# Nanobody swaps against a Prolixibacter tetratricopeptide repeat protein

Target, a Prolixibacter tetratricopeptide repeat protein (possibly a single domain): MNEKLTKAKEAYERGELEEVFSILNNDEINELDSTVNMLLGMSYYKMQEWGKALNCFNAVVSVEPENKNAKGYIDMIQNILKFYHKDRYNP

Starting nanobody, numbered sequentially along the chain: QVQLQESGGGLVQPGGSLRLSCAASGSISSLDPVGWYRQAPGKQREPVAISITRRKQRYAEPVKGRFTISRDNAQNKVYLQMNSLKPEDTAVYYCWLFLHDPASSSWGQGTQVTVSS

This is the structural model for those sequences.
Amino acid sequence: MNEKLTKAKEAYERGELEEVFSILNNDEINELDSTVNMLLGMSYYKMQEWGKALNCFNAVVSVEPENKNAKGYIDMIQNILKFYHKDRYNP
Amino acid sequence: QVQLQESGGGLVQPGGSLRLSCAASGSISSLDPVGWYRQAPGKQREPVAISITRRKQRYAEPVKGRFTISRDNAQNKVYLQMNSLKPEDTAVYYCWLFLHDPASSSWGQGTQVTVSS
């Protein structure tokens, strides 16, 4: 498990986002792990998949309410989403 | 750490033009979105323009066709060209750099734009 996370982090740092998803999408435990959700969220953010990224970071905050990094991403995404909806913002 | 400094604001008559500049103290990746926001007294900070990539921009409806965002990543600068200015454009204008590391982002002091007849 830790080796998969290390390899996924290295792929992320190289910008190989498809490899990140290939490594992480094969394990049911991935949906509950805040470290996995942080990495998936950051990868979706780089792909500009704002809704998917937001879902990942919300999952992190639901387990780790004090996670400042996840909160920071949520804030950034919400500010970006203000450009997509005139009358309301889609979290 | 990246710090942002806005400039280019001032007093202008309706119909006039201004060009705002945002200087970054560190390197700006061509992949990071950059945006402009504004805040009038007593109102919430609202979106103005965003450069998602060099080729993808979005604008708030009140400024479409009048404002243009651009960037010069080699000089670590972002610009907002504002034409056909209206009194309702009066606000403090802020730039924002959307980094892959939120801890490196902060709002600057902003630059005041006043449109008055």

All structures and outcomes here come from computer predictions evaluated at the binding interface, not from measurements.

Trial 1. Swapping the nanobody's proline 33 to valine makes the modelled interface deteriorate. Pro33, in CDR1, rests against the target's Trp50, while the variant cannot be placed reliably. Proline's ring may suit that aromatic surface or steady the loop. The starting design remains the current lead.

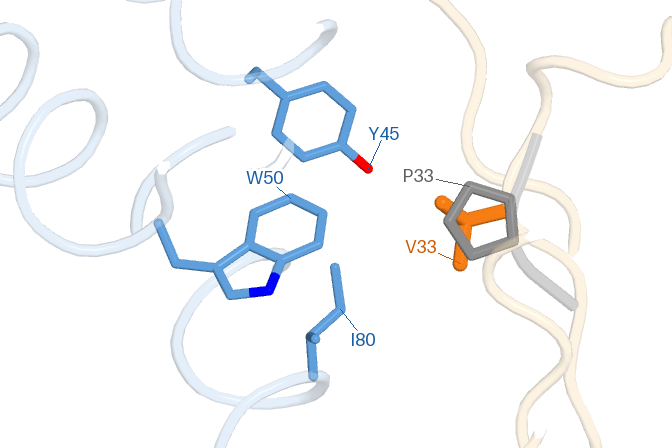
Proline 33 to valine near target Tyr45, Trp50 and Ile80, with the old side chain gray, the new one orange and target residues blue. Each close-up shows one of several predicted models, with close polar atoms joined by dashes; the text counts only contacts that most of the models share.

Trial 2. With arginine 58 to aspartate in CDR2, the modelled interface deteriorates. Arg58 lies against the target's Phe83 and Tyr84 and hydrogen-bonds to the Phe83 backbone. The variant's position is uncertain, but a short, negatively charged side chain probably covers those rings poorly.

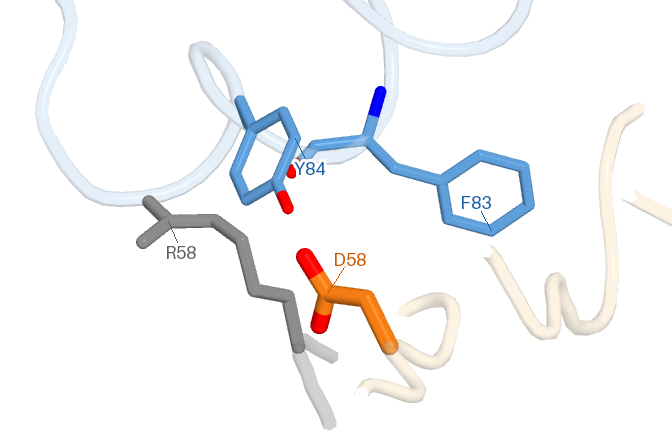
Arginine 58 to aspartate beside target Phe83 and Tyr84.

Trial 3. Isoleucine 50 to serine, arginine 58 to valine and phenylalanine 98 to tryptophan go in together, and the modelled interface deteriorates sharply. In the current lead, Ile50 (CDR2) meets target Ile80 and Phe83, and Phe98 (CDR3) meets target Met76, Asn79 and Ile80. No dependable arrangement emerges. Lost hydrophobic cover at 50 and 58, or crowding at 98, could be responsible.

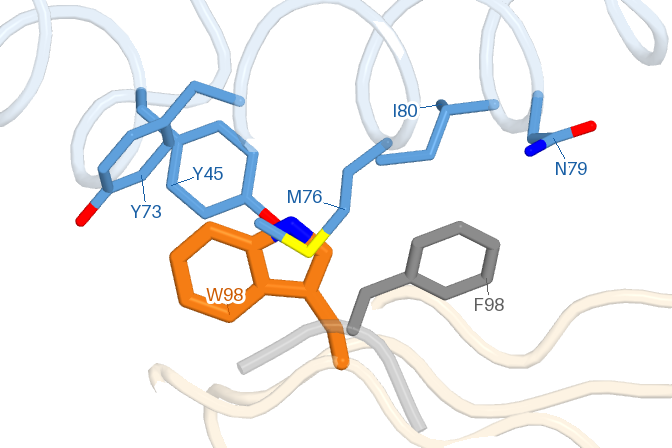
Phenylalanine 98 to tryptophan, laid onto the earlier pose, near target Met76, Asn79 and Ile80.

Trial 4. Combining proline 33 to valine, histidine 100 to phenylalanine and alanine 103 to proline improves the modelled interface. In CDR3, Phe100 trades histidine's contact with target Lys46 for Met42, Tyr45 and Tyr73, a surface suited to a nonpolar ring, and keeps the backbone hydrogen bond to Tyr73. Pro103 reaches target Asn69 and Tyr73, where alanine had no lasting contact. Val33 only grazes target Tyr45 and Met76.

The nanobody also shifts: its Leu31 meets target Lys46, Ile52 meets Trp50 and Ile80, Phe98 leaves Asn79 and Ile80, and Pro102 leaves Gly72. Since Val33 alone was unfavorable, the CDR3 swaps plausibly drive the gain, though neither is isolated. All three carry forward in the current lead.

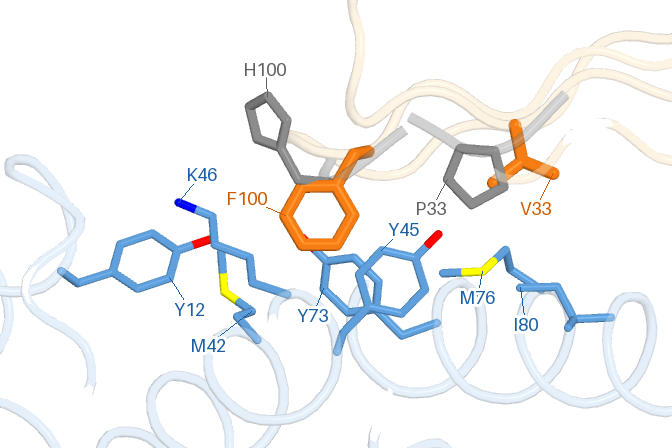
Histidine 100 to phenylalanine and proline 33 to valine near target Met42, Tyr45, Lys46, Tyr73 and Met76.

Trial 5. After valine 33 to phenylalanine, isoleucine 50 to phenylalanine and phenylalanine 98 to glutamine, the modelled interface deteriorates greatly. The current lead's Phe98 now sits on target Gly72, Tyr73 and Met76, and polar glutamine may replace it poorly. The added rings could also crowd the interface, but the complex is too uncertain to tell.

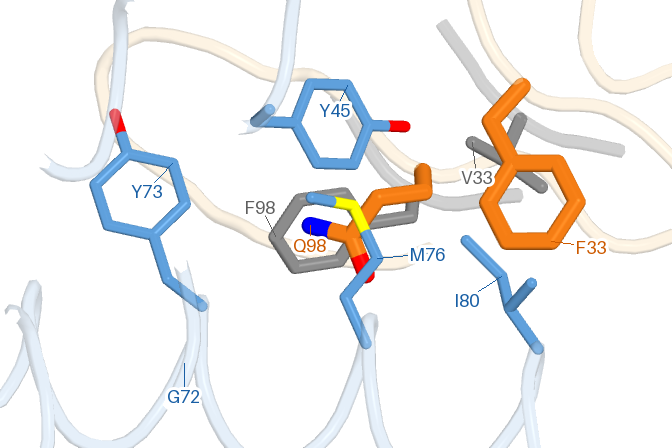
Phenylalanine 98 to glutamine and valine 33 to phenylalanine near target Tyr45, Gly72, Tyr73 and Met76.

Trial 6. Arginine 58 to threonine, tryptophan 96 to threonine and phenylalanine 98 to valine bring a steep deterioration of the modelled interface. The nanobody's Trp96, in CDR3, had covered target Met76 and Asn79. All three replacements are smaller and may leave gaps, although the prediction settles on no clear placement.

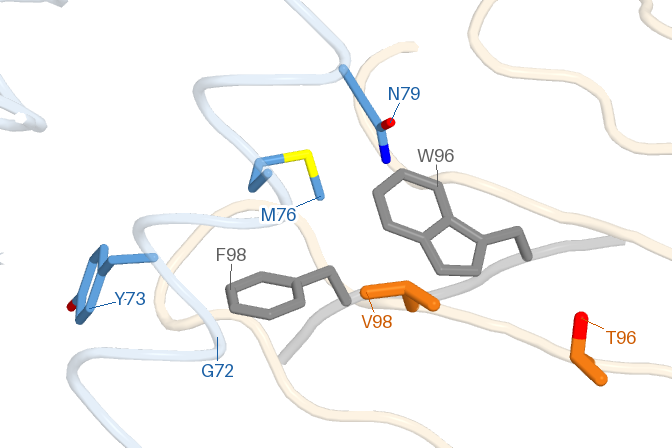
Phenylalanine 98 to valine and tryptophan 96 to threonine near target Gly72, Tyr73, Met76 and Asn79.

Trial 7. With isoleucine 52 to proline, lysine 56 to arginine and phenylalanine 98 to arginine, the modelled interface deteriorates severely. In CDR2, Ile52 had contacted target Trp50 and Ile80, and Lys56 had hydrogen-bonded to target Gln48. The new contacts are unresolved. Proline could distort CDR2, and Arg98 would bring charge to a largely nonpolar patch.

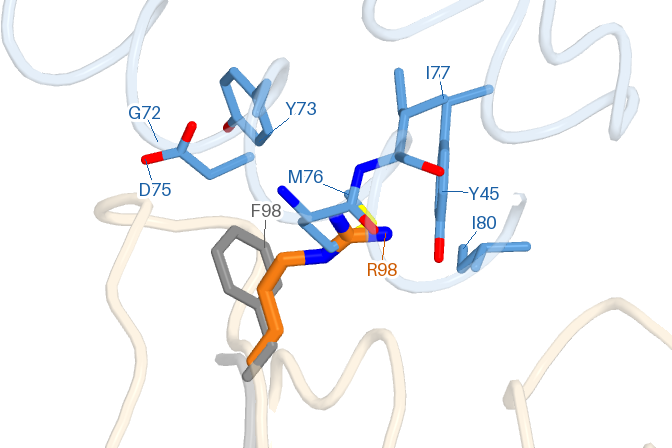
Phenylalanine 98 to arginine, laid onto the earlier pose, near target Gly72, Tyr73, Asp75 and Met76.

Trial 8. Proline 103 to glycine causes the modelled interface to deteriorate. Proline's firm contact with target Asn69 and Tyr73 becomes a faint brush along Lys68, Asn69, Gly72 and Tyr73. The nanobody's Pro102 gains a backbone hydrogen bond to Asn69, but Trp96 loses Asn79. The proline ring probably supplies both contact surface and loop rigidity.

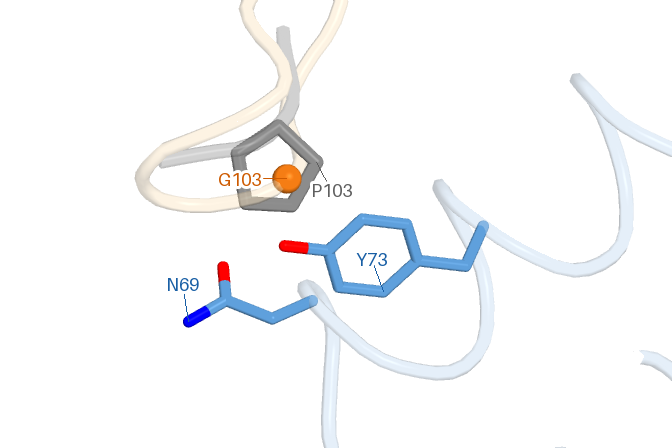
Proline 103 to glycine beside target Asn69 and Tyr73.

Trial 9. Swapping proline 103 to arginine makes the modelled interface deteriorate markedly. The seat on target Asn69 and Tyr73 gives way to an uncertain complex. Neither glycine nor this long, charged side chain substitutes for proline, suggesting that its compact, rigid shape matters.

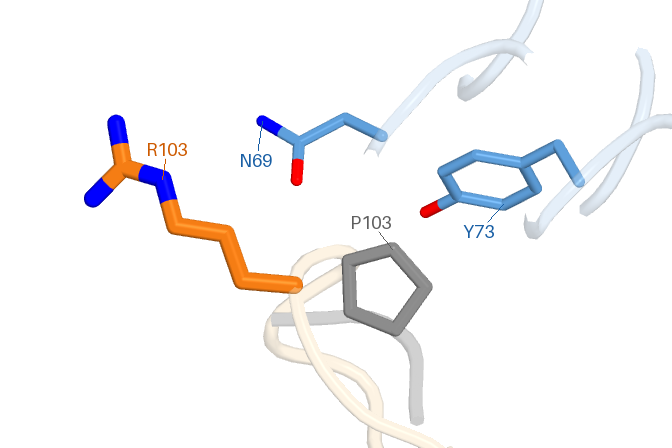
Proline 103 to arginine beside target Asn69 and Tyr73.

Trial 10. Leucine 31 to isoleucine, arginine 58 to tyrosine and proline 103 to asparagine together make the modelled interface deteriorate heavily. The old residues met target Lys46, Phe83 with Tyr84, and Asn69 with Tyr73, respectively; their replacements cannot be located with confidence. Losing Pro103 is a plausible cause, though the others may contribute.

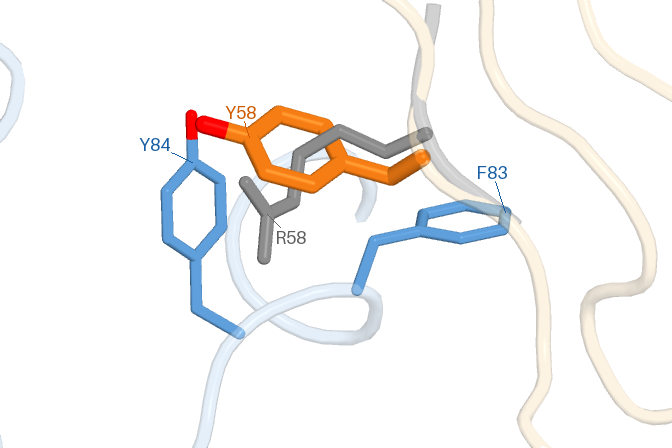
Arginine 58 to tyrosine, laid onto the earlier pose, beside target Phe83 and Tyr84.

Trial 11. Under arginine 58 to leucine, phenylalanine 100 to histidine and proline 103 to alanine, the modelled interface deteriorates sharply. No reliable placement appears. Undoing trial 4's CDR3 swaps while keeping Val33 probably sacrifices the packing around target Tyr73. Leu58's own effect cannot be separated.

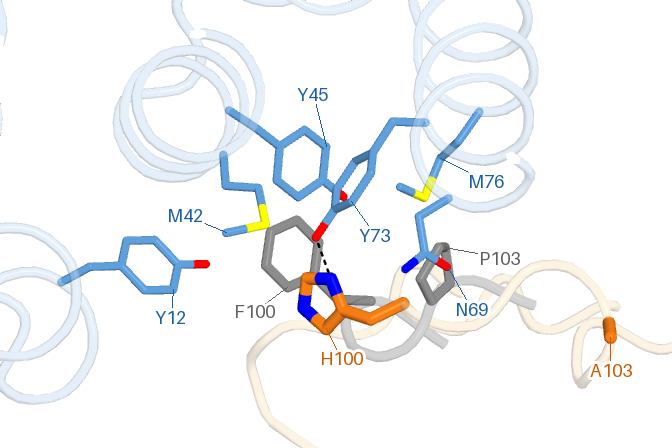
Phenylalanine 100 to histidine and proline 103 to alanine near target Met42, Tyr45, Asn69 and Tyr73.

Trial 12. Leucine 31 to glutamate improves the modelled interface. Where leucine in CDR1 merely leaned on the target's Lys46, glutamate forms a salt bridge with it, and this charge pairing likely explains the gain. The nanobody's Phe100 also exchanges target Met42 for Met76. Glu31 joins the current lead.

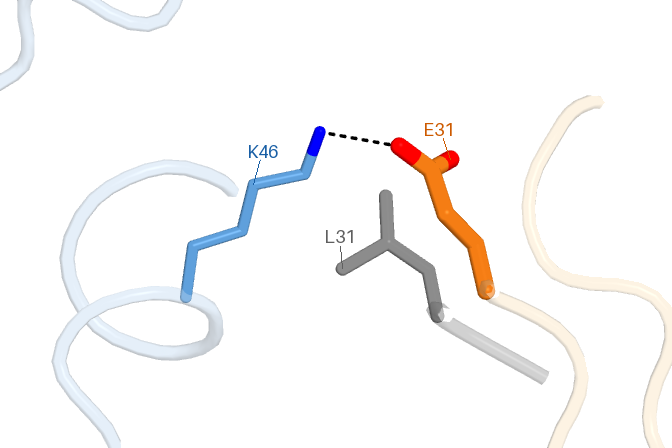
Leucine 31 to glutamate beside target Lys46.

Trial 13. With proline 102 to glutamate in CDR3, the modelled interface improves. Pro102 had no persistent target contact, and Glu102 only skims target Asn69, so the contacts do not explain the gain. Glu102 enters the current lead.

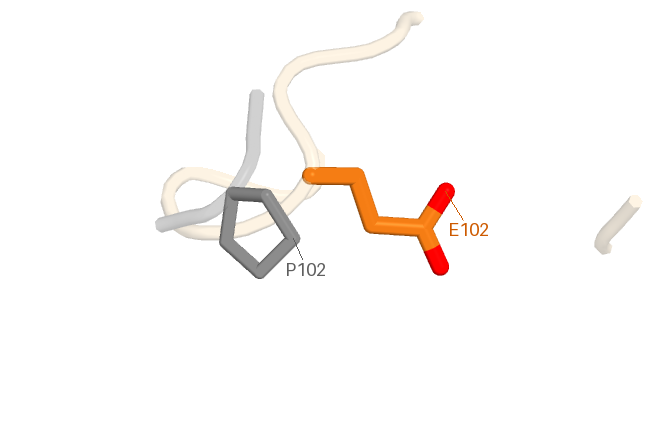
Proline 102 to glutamate, with no target residue close enough to be drawn.

Trial 14. Arginine 58 to methionine, tyrosine 59 to tryptophan and phenylalanine 100 to tryptophan jointly improve the modelled interface. Met58, long and flexible like arginine, keeps the contact with target Phe83 and Tyr84. Trp59, like tyrosine, hardly reaches Phe83. Trp100 retains target Tyr45, Tyr73, Met76 and the backbone hydrogen bond, giving up Lys46 for Met42. Its broader ring may fill this hydrophobic patch better, but no swap is isolated. The current lead takes all three.

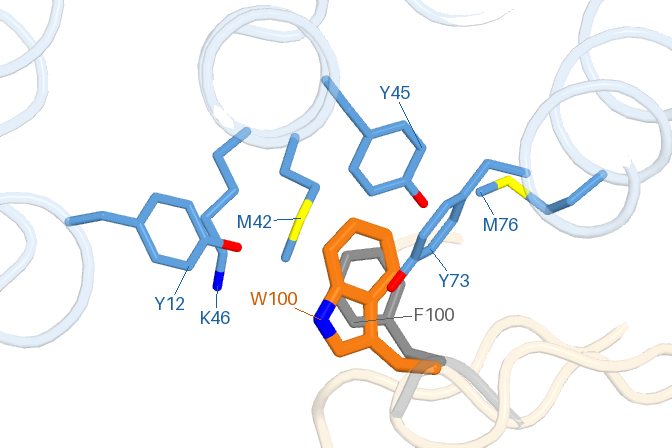
Phenylalanine 100 to tryptophan among target Met42, Tyr45, Lys46, Tyr73 and Met76.

Trial 15. Swapping tryptophan 100 to valine makes the modelled interface deteriorate. Valine just brushes target Tyr73, losing tryptophan's other packing and the backbone hydrogen bond. The salt bridge from the nanobody's Glu31 to Lys46 also disappears. Hydrophobic character without a large ring seems insufficient here.

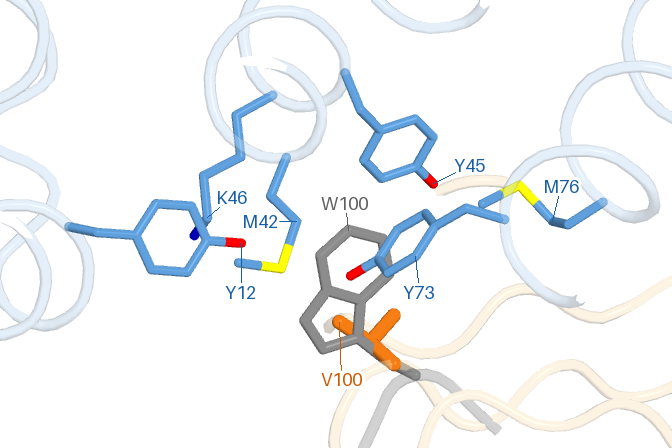
Tryptophan 100 to valine among target Met42, Tyr45, Lys46, Tyr73 and Met76.

Trial 16. Phenylalanine 98 to tyrosine produces a large deterioration of the modelled interface. Tyr98 keeps the packing on target Gly72, Tyr73 and Met76 and adds hydrogen bonds to the Gly72 and Tyr73 backbone, so the contacts alone do not account for the loss. Burying a hydroxyl against this helix may cost more than those bonds return.

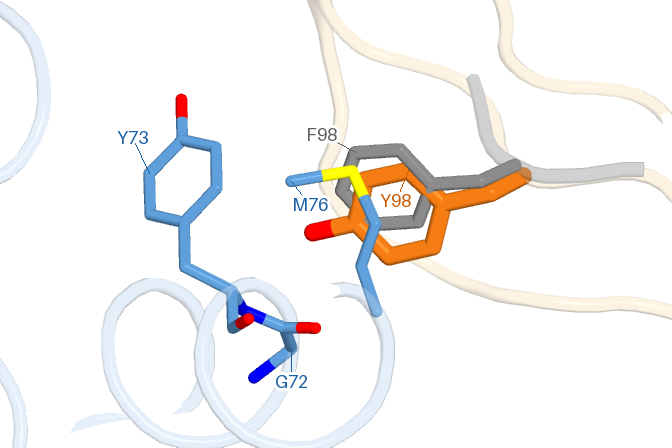
Phenylalanine 98 to tyrosine against target Gly72, Tyr73 and Met76.

Trial 17. With tryptophan 96 to threonine, the modelled interface deteriorates greatly. Threonine loses tryptophan's hold on target Met76 and Asn79. In the nanobody framework, Tyr37 loses its hydrogen bond to the Asn79 backbone and its contact with Phe83, while Pro47 leaves Lys82. New contacts from Trp100 to target Lys46 and Pro103 to Gly72 do not compensate. Trp96 appears to support the neighboring framework contacts.

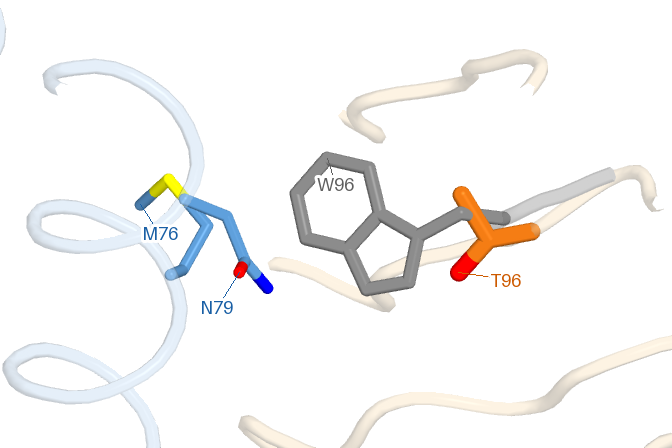
Tryptophan 96 to threonine beside target Met76 and Asn79.

Trial 18. Isoleucine 50 to glutamine, methionine 58 to arginine and phenylalanine 98 to tyrosine make the modelled interface deteriorate steeply. The variant's placement is unclear. Tyr98 alone was already costly, and Gln50 would set a polar group against target Ile80 and Phe83. Arg58, accommodated in earlier designs, is a less likely cause.

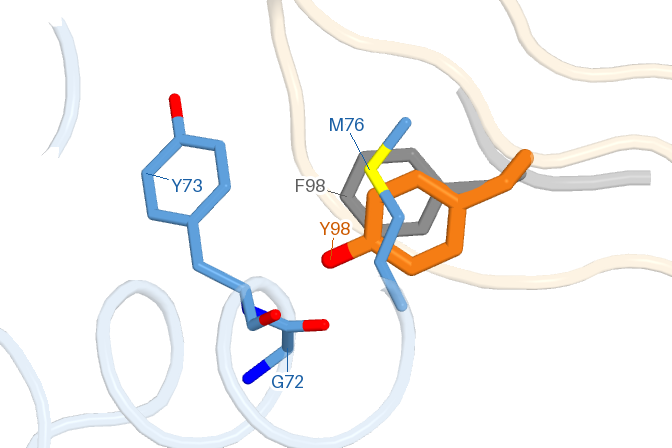
Phenylalanine 98 to tyrosine against target Gly72, Tyr73 and Met76.

The best design is the one from trial 14, carrying Glu31, Val33, Met58, Trp59, Trp100, Glu102 and Pro103. Its modelled interface is confidently predicted and greatly improved over the start.

Final sequence: QVQLQESGGGLVQPGGSLRLSCAASGSISSEDVVGWYRQAPGKQREPVAISITRRKQMWAEPVKGRFTISRDNAQNKVYLQMNSLKPEDTAVYYCWLFLWDEPSSSWGQGTQVTVSS

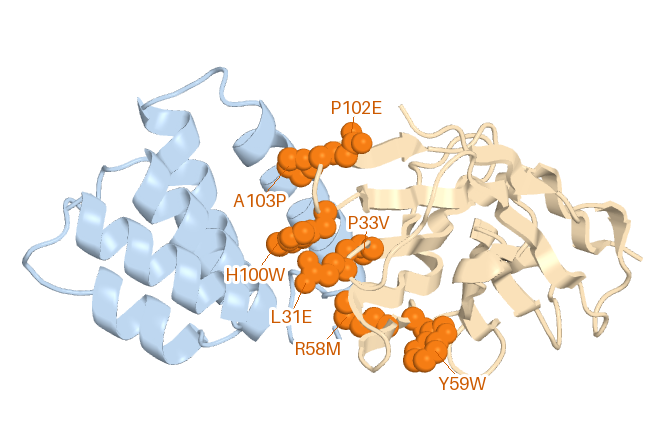
The final complex, with the target pale blue, the nanobody pale orange and side chains that differ from the start as orange spheres.

For this target, the predictions favor aromatic and hydrophobic cover along the helix from Gly72 to Phe83. The nanobody's CDR3 supplies Trp96 on target Met76 and Asn79, Phe98 on Gly72, Tyr73 and Met76, a large aromatic ring at 100 on Met42, Tyr45, Tyr73 and Met76, and a rigid Pro103 on Asn69 and Tyr73. In CDR2, Ile50 and Ile52 cover target Ile80, Phe83 and Trp50, although neither was varied alone, and a long, flexible residue at 58 lies on Phe83 and Tyr84. Framework Tyr37 and Pro47 hold the Phe83 end of the helix. Among charged residues, the predictions favor glutamate at 31, facing target Lys46, and, for unclear reasons, at 102. They disfavor small side chains at 96 or 100, an added hydroxyl at 98, aspartate at 58, and giving up the proline at 103.